# Fitting a minibinder to a nucleotidyl transferase domain

A surface that mixes positive, negative and hydrophobic side chains poses a chemical problem: a binder must repay the cost of stripping water from each polar group it covers. Such a surface is presented here by a polymerase nucleotidyl transferase domain-containing protein from Eubacteriales.

Target sequence: MIKEIKKDVSYKLEDEVKSEITKVKNTILDDFNDAYIYIFGSIAKGCYSKVSDIDILVLISIDKSVKEIRQIRHTLEDKIEKLILDREVDLKIYDKDRFYQLSTKPSFESEILDDLIDIRMW

Starting minibinder, 91 residues: STFYEDLRDVLRLAMQDIKAQPSKEAGFALLREAAEDIREVLSFHGPFGAKTTDELVDFGVDVLREFVENNGDIEETTEEIVAFFRKKLSQ

Predicted starting complex, target first:
Amino acid sequence: MIKEIKKDVSYKLEDEVKSEITKVKNTILDDFNDAYIYIFGSIAKGCYSKVSDIDILVLISIDKSVKEIRQIRHTLEDKIEKLILDREVDLKIYDKDRFYQLSTKPSFESEILDDLIDIRMW
Amino acid sequence: STFYEDLRDVLRLAMQDIKAQPSKEAGFALLREAAEDIREVLSFHGPFGAKTTDELVDFGVDVLREFVENNGDIEETTEEIVAFFRKKLSQ
């Protein structure tokens, strides 16, 4: 993969790391094919180590309770565990509109917003 | 449901899971998931701000750690955490 004006972290990612992220993305999109899906954290910033987690953000449609979102996350975590990856996966799931609302003020959400990398097409 | 209803639900479920464990060590291992569940409730009902969120999660986890150590009471522990959250969020 070849890129561009802004240093895209996909240039710098080892093939195995990108492959593991792609497997996670496919697992999630198999269940939620219209979800927005991103990486964030050290991998997205290009400053990862051998022990860095794969940090995944999933944004889905509204009309789910926090209990339903928690159950979705646990179900996806169980499926991801079966992939038997080298890296741990940290999965964050939000309602899309709610995530952007939270990001309007200093918060975890506002901090990661500038670092998100869309991985849908990986 | 309200913020405090959701908070009580996640606390009770976490403590039920902890009590189901065969040892205290296995119970302590569940505190990370409990922290994430509490944080998720705070994000859903927020915004509360990053500093306040961290303080609330840290307090909740500290009290849950004591619950594991002392084989505590679920309802008493739930209301202790809720009372702190109510006080902190009223400031």

Structures and outcomes alike are computed, with a model's judgement of the interface standing in for experiment. Each step makes one change to the binder and compares it with the incumbent, the best design so far.

## His45Ser

His45, in binder helix 2, just grazes target Arg98. Does serine favour binding or disfavour it?

The prediction disfavours it, and the incumbent stays. The variant cannot be placed reliably on the target, and so faint an original contact does not explain the loss.

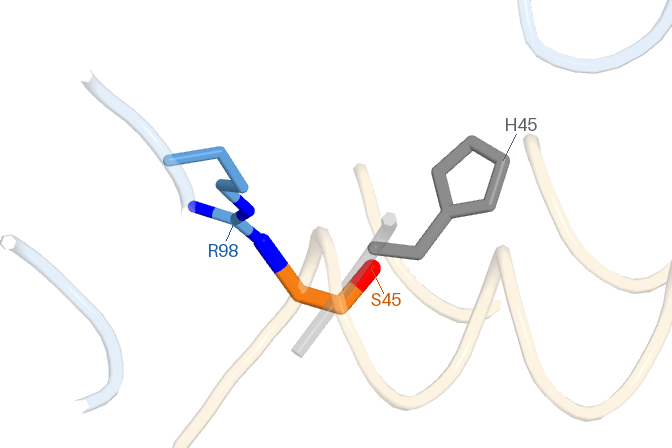
His45Ser beside target Arg98, with the old side chain gray, the new one orange and the target's residues blue. Throughout, dashed lines are the polar contacts of just the one model drawn; a bond that most other predictions lack is treated as absent in the text.

## Ser43Asp

Ser43, in helix 2, makes a backbone hydrogen bond to target Arg98. Is the aspartate variant likely to gain or lose affinity?

It is predicted to lose affinity, so serine stays. No dependable complex emerges; perhaps the larger side chain is hard to accommodate.

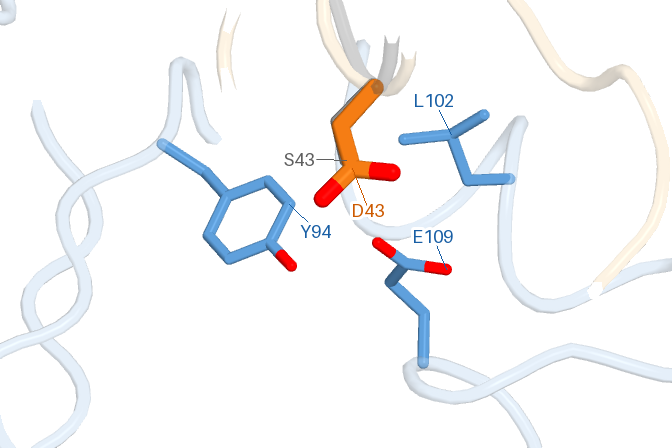
Ser43Asp laid onto the incumbent's pose, with target Tyr94, Leu102 and Glu109.

## Glu33Asn

Glu33, in helix 2, hydrogen-bonds to target His74. With asparagine here, does the binder attach better than before?

No, predicted attachment is about as before, and the incumbent stands. Asn33 makes no lasting contact, which suggests that the original hydrogen bond contributes little.

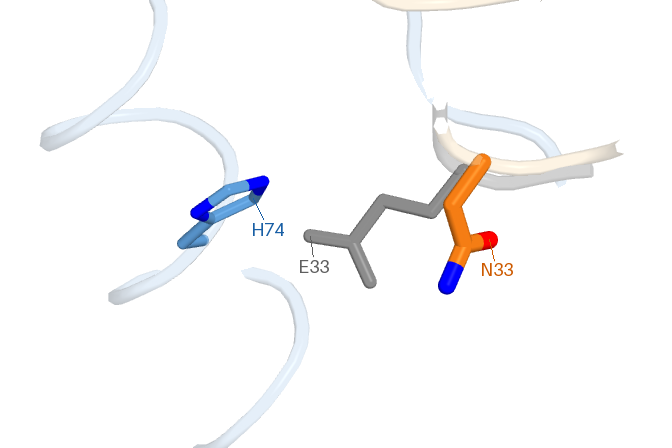
Glu33Asn beside target His74.

## Ser43Leu

Leucine replaces Ser43, the helix 2 residue with a backbone hydrogen bond to target Arg98. For binding, is this an upgrade or a downgrade?

A predicted downgrade, and it is dropped. The model finds no convincing arrangement. Since both hydrophobic and acidic replacements lose ground, size may matter more than charge.

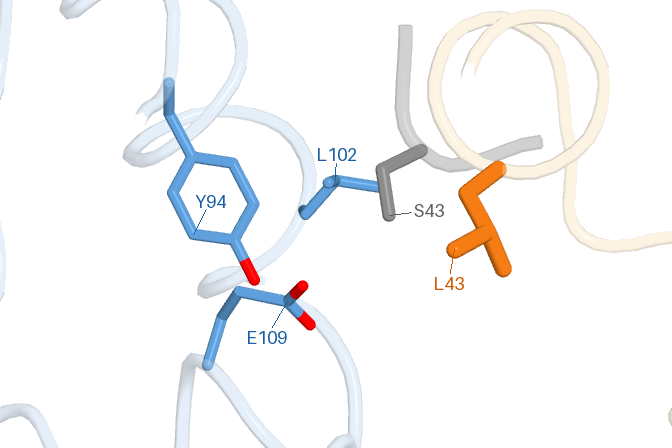
Ser43Leu with target Tyr94, Leu102 and Glu109.

## Ser43Asn

Neutral, polar asparagine replaces the same serine at its backbone link to target Arg98. Would a colleague be right or mistaken to expect poorer binding?

Right, according to the prediction, and serine remains. The variant's placement is again uncertain. Polarity alone apparently cannot substitute for serine's compact shape.

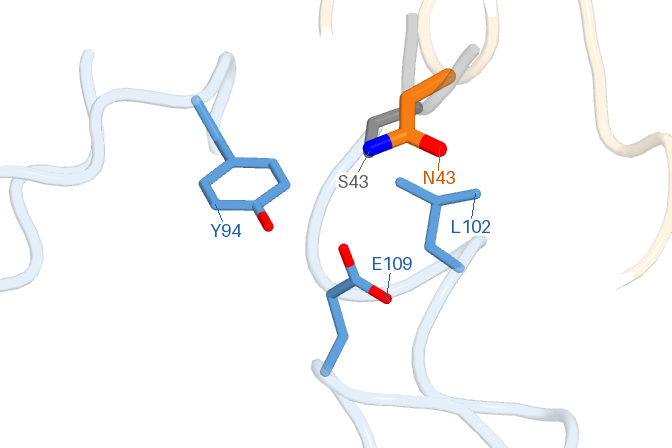
Ser43Asn with target Tyr94, Leu102 and Glu109.

## Glu40Leu

Glu40, in helix 2, rests against target Arg70 and forms a salt bridge with Arg73. What does leucine do to affinity?

It raises predicted affinity greatly, and this variant becomes the incumbent. Leu40 nestles against target Val66, Ile69 and Arg70, probably burying a hydrophobic patch that suits a carboxylate poorly.

Helix 1 also engages further: binder Asp9 meets target Lys67, while binder Leu13 touches target Arg70 and binder Asp17 forms a salt bridge with it. The hydrogen bond from binder Glu33 to target His74 disappears.

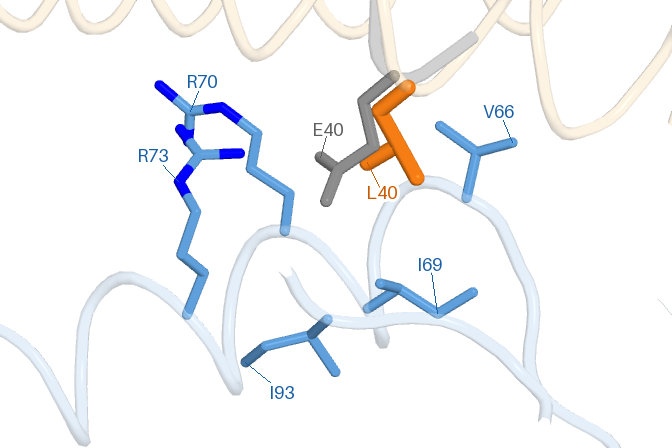
Glu40Leu among target Val66, Ile69, Arg70, Arg73 and Ile93.

## Asp17Glu

Asp17, in helix 1, now pairs with target Arg70. Does the longer glutamate favour binding or disfavour it?

Neither, in the model, so aspartate stays. Glu17 makes the same salt bridge, suggesting that either acid can reach this flexible arginine.

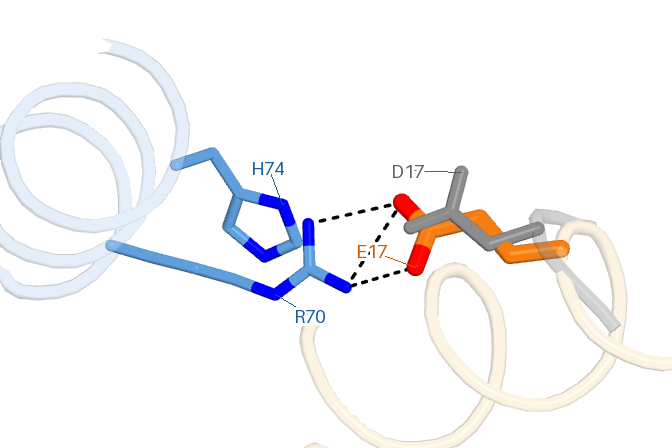
Asp17Glu with target Arg70 and His74.

## Glu33Arg

In the incumbent, Glu33 of helix 2 forms a salt bridge with target Arg73 but lies near the like-charged target Glu77. Is an arginine variant likely to gain or lose affinity?

It is predicted to gain, and becomes the incumbent. Arg33 forms salt bridges with target Glu77 and Asp78, leans on His74 and makes a backbone hydrogen bond to Arg73. Reversing the charge probably turns repulsion into attraction, which the neutral asparagine tried earlier cannot do.

Elsewhere, binder Asp37 gains a hydrogen bond to target His74, and binder Arg32 loses its salt bridge with target Glu88.

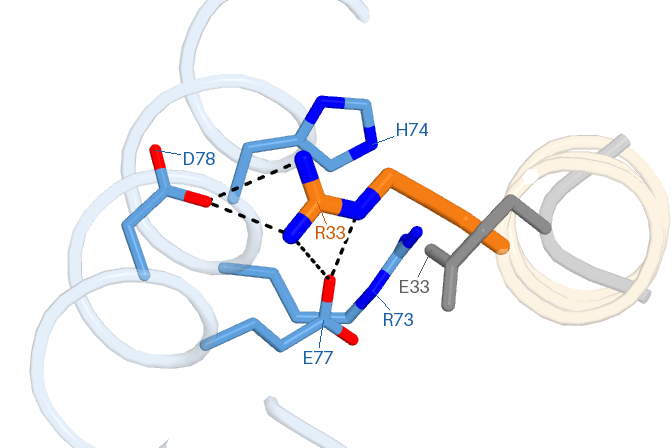
Glu33Arg with target Arg73, His74, Glu77 and Asp78.

## Asp37Trp

Asp37, in helix 2, lies against target Arg70, forms salt bridges with Arg70 and Arg73, and hydrogen-bonds to His74. Does the binder attach better with tryptophan?

No, it is predicted to attach far less well, and aspartate stays. No reliable bound structure results. The bulky ring probably crowds the site while leaving the target's arginines without this countercharge.

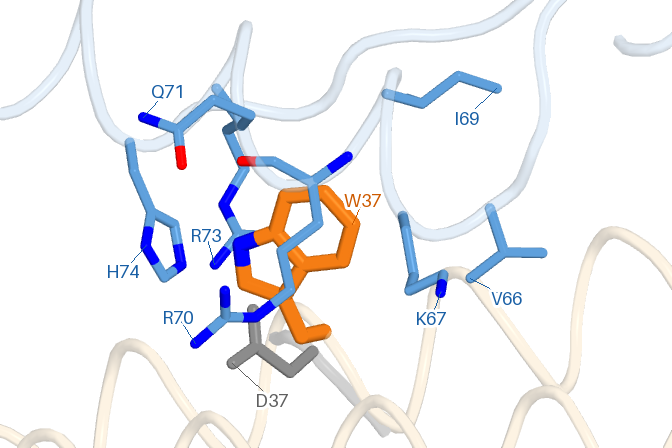
Asp37Trp laid onto the incumbent's pose, with target residues including Arg70, Arg73 and His74.

## Glu36Asn

Glu36, in helix 2, forms a salt bridge with target Lys92. Is asparagine an upgrade or a downgrade for binding?

A predicted upgrade, and it is carried forward. Asn36 hydrogen-bonds to target Asp90 and Lys92, sits against that lysine and makes a backbone hydrogen bond to Arg73. An amide both donates and accepts hydrogen bonds, so it may suit a neighbouring acid and base better than a carboxylate does.

Binder Arg32 also regains its bridge to target Glu88 and touches Asp90, while binder Arg39 meets target Phe108.

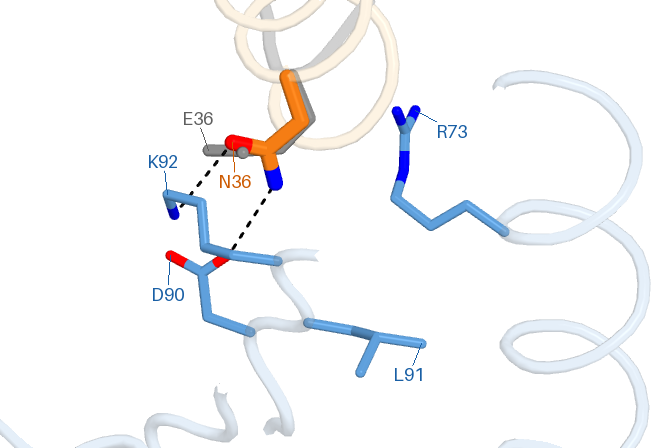
Glu36Asn with target Arg73, Asp90, Leu91 and Lys92.

## Asp37Tyr

Tyrosine replaces Asp37, the helix 2 partner of target Arg70, Arg73 and His74. If a colleague expects weaker binding, does the model agree or disagree?

It agrees: predicted binding is far weaker, and the incumbent holds. The variant has no trustworthy placement. Both aromatic replacements add bulk and remove charge, so those possible causes cannot be separated.

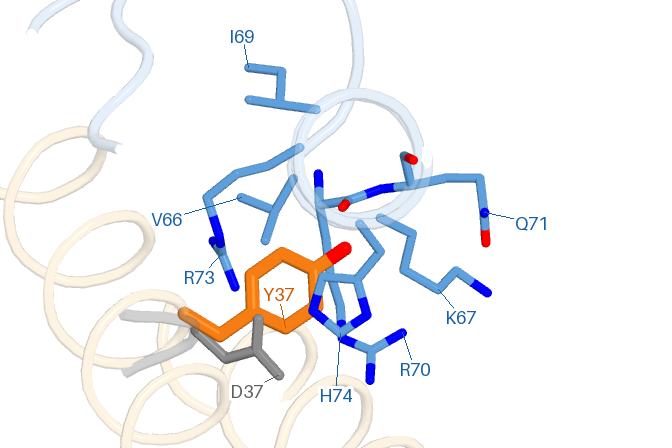
Asp37Tyr laid onto the incumbent's pose, with target residues including Arg70, Arg73 and His74.

## Lys19Arg

Lys19, in helix 1, has no consistent contact with the target. What does arginine do to affinity?

It leaves predicted affinity essentially unchanged, and lysine stays. Arg19 finds no regular partner either, so the interface probably sees little difference.

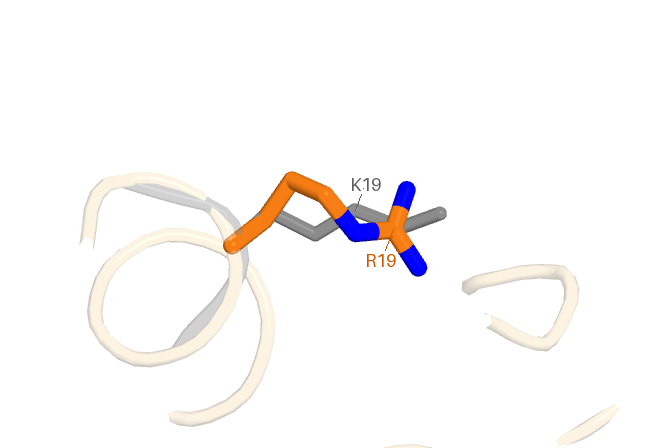
Lys19Arg, with no target residue near enough to draw.

## Gly49Met

Gly49, in a binder loop, only brushes target Pro106. Does methionine favour binding or disfavour it?

Neither, the prediction suggests, and glycine remains. Met49 still only skims that proline. Binder Arg32 gains a salt bridge with target Asp90 and binder Pro47 touches target Lys105, without evident benefit.

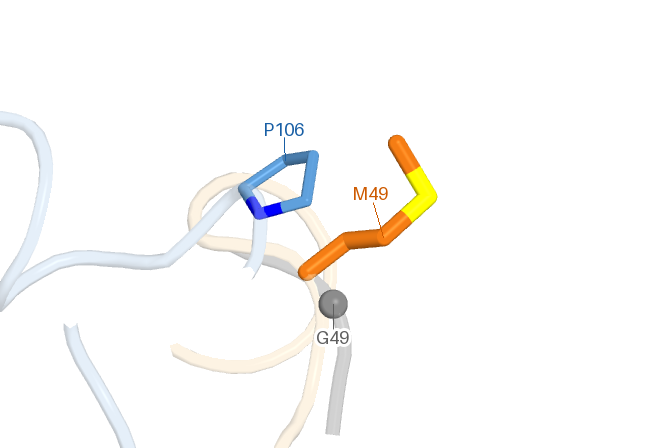
Gly49Met beside target Pro106.

## Phe44Met

Phe44, in helix 2, rests on target Val66 and Ile69. Is the methionine variant likely to gain or lose affinity?

Likely neither: computed affinity holds, as does the incumbent. Met44 covers the same residues, and binder Arg32 pairs with target Asp90. An aromatic ring seems unnecessary here.

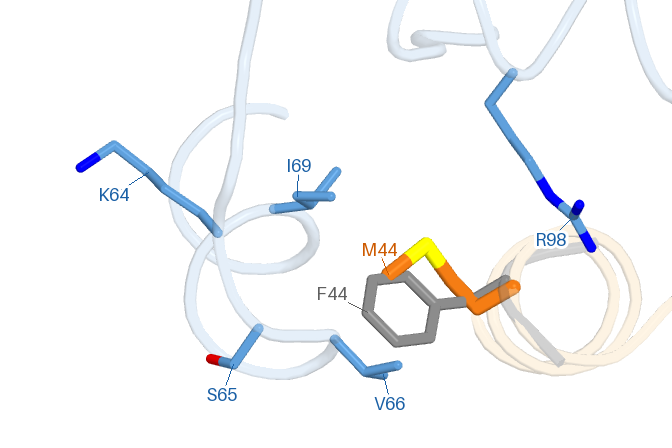
Phe44Met with target residues including Val66, Ile69 and Arg98.

## Phe44Leu

Leucine now replaces Phe44 where helix 2 meets target Val66 and Ile69. Does the binder attach better than before?

No, modelled attachment is about the same, so phenylalanine stays. Leu44 keeps target Val66, loses Ile69 and makes a backbone hydrogen bond to Arg98. Binder Val10 reaches target Val66, and binder Arg32 bridges to target Asp90. Several hydrophobic shapes apparently serve.

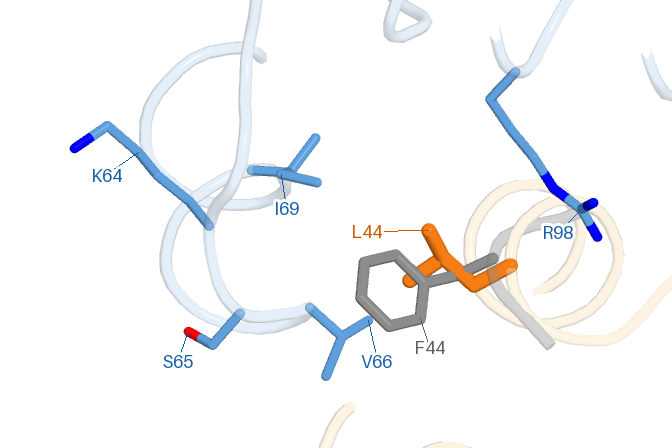
Phe44Leu with target residues including Val66, Ile69 and Arg98.

## Ser43Ile

Ser43 of helix 2 now lies against target Tyr94 while keeping its backbone hydrogen bond to Arg98. For binding, is isoleucine an upgrade or a downgrade?

A computed downgrade, and it is set aside. Ile43 retains those contacts and adds target Leu102. However, binder Asn36 loses its backbone hydrogen bond to target Arg73, and binder Arg39 leaves target Phe108. Extra bulk may nudge the helix, consistent with the other replacements here, all larger than serine.

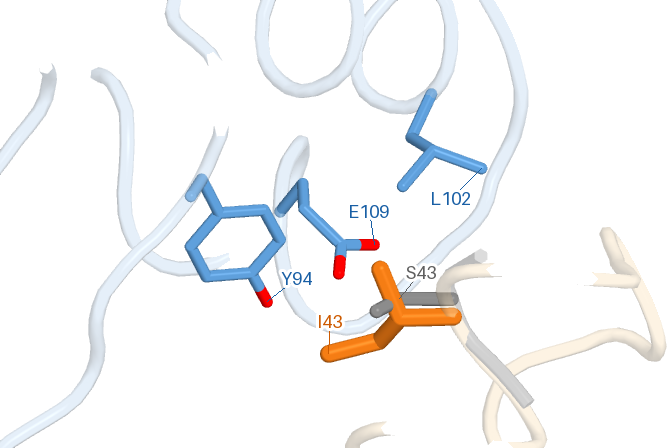
Ser43Ile with target Tyr94, Leu102 and Glu109.

## Asp6Pro

Asp6, in helix 1, sits against target Val66. Is it true or false that the proline variant binds more poorly than the incumbent?

True, as predicted by the model, so aspartate stays. Pro6 holds no stable contact. Binder Arg32 loses its touch on target Asp90, and binder Arg33 loses close packing with target Glu77 and a salt bridge with Glu81.

New contacts from binder Phe44 to target Ser65, and binder Pro47 to target Leu102 and Lys105, do not compensate. Proline may distort the helix and shift the interface.

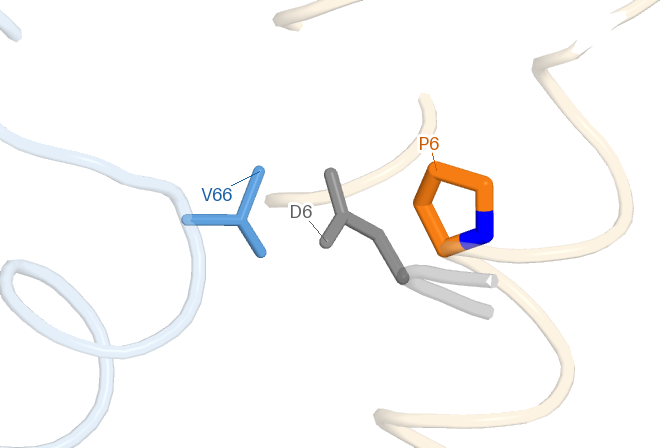
Asp6Pro beside target Val66.

## Asn71Gly

Asn71, in a binder loop, has no regular target partner. What does glycine do to affinity?

Expected affinity is about unchanged, and the incumbent stands. Gly71 likewise makes no lasting contact, and a salt bridge between binder Arg32 and target Asp90 again brings no apparent advantage.

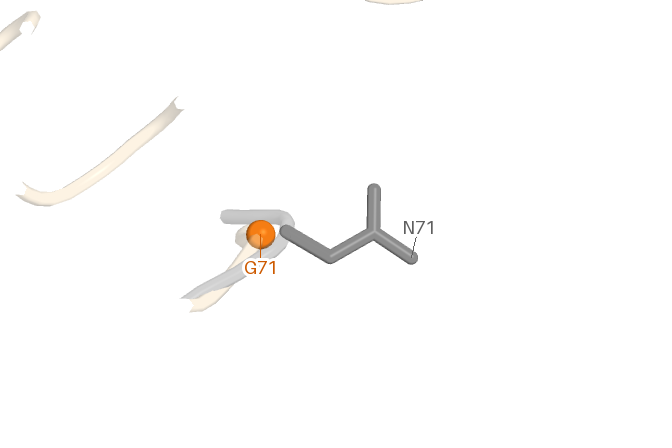
Asn71Gly, with no target residue near enough to draw.

## The design with Glu33Arg, Glu36Asn and Glu40Leu

The best design overall carries these three changes. Its interface is confidently modelled, and it is predicted to bind far better than the start.

Final sequence: STFYEDLRDVLRLAMQDIKAQPSKEAGFALLRRAANDIRLVLSFHGPFGAKTTDELVDFGVDVLREFVENNGDIEETTEEIVAFFRKKLSQ

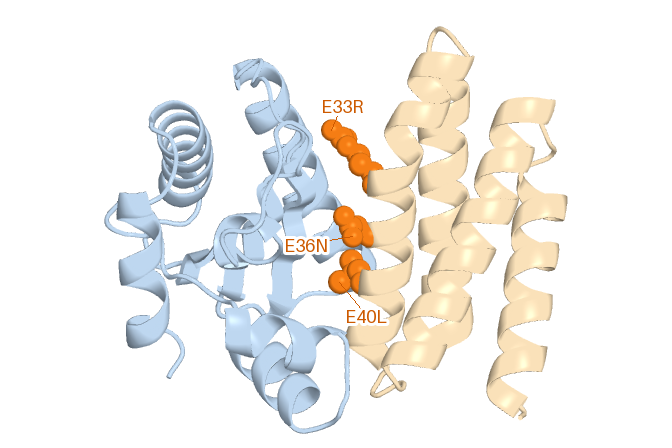
The final complex, with the target pale blue, the binder pale orange and the side chains from Glu33Arg, Glu36Asn and Glu40Leu as orange spheres.

## What this target wants from a binder

The predictions favour a helix 2 matched to each local patch. Binder position 40 wants a hydrophobic side chain such as leucine against target Val66, Ile69 and Arg70, while position 44 accepts phenylalanine, methionine or leucine. Position 33 favours arginine facing target Glu77 and Asp78, position 36 an amide beside target Asp90 and Lys92, and position 37 a small acid by target Arg70 and Arg73. Position 43 does best with compact serine.

Helix 1 lends support along target Val66, Lys67 and Arg70, with either acid acceptable at binder position 17.

The predictions argue against aromatic bulk at binder position 37, larger residues at 43, serine at 45 and proline at 6. The changes at 19, 49 and 71 offer no evident gain, and added contacts alone do not ensure better predicted binding.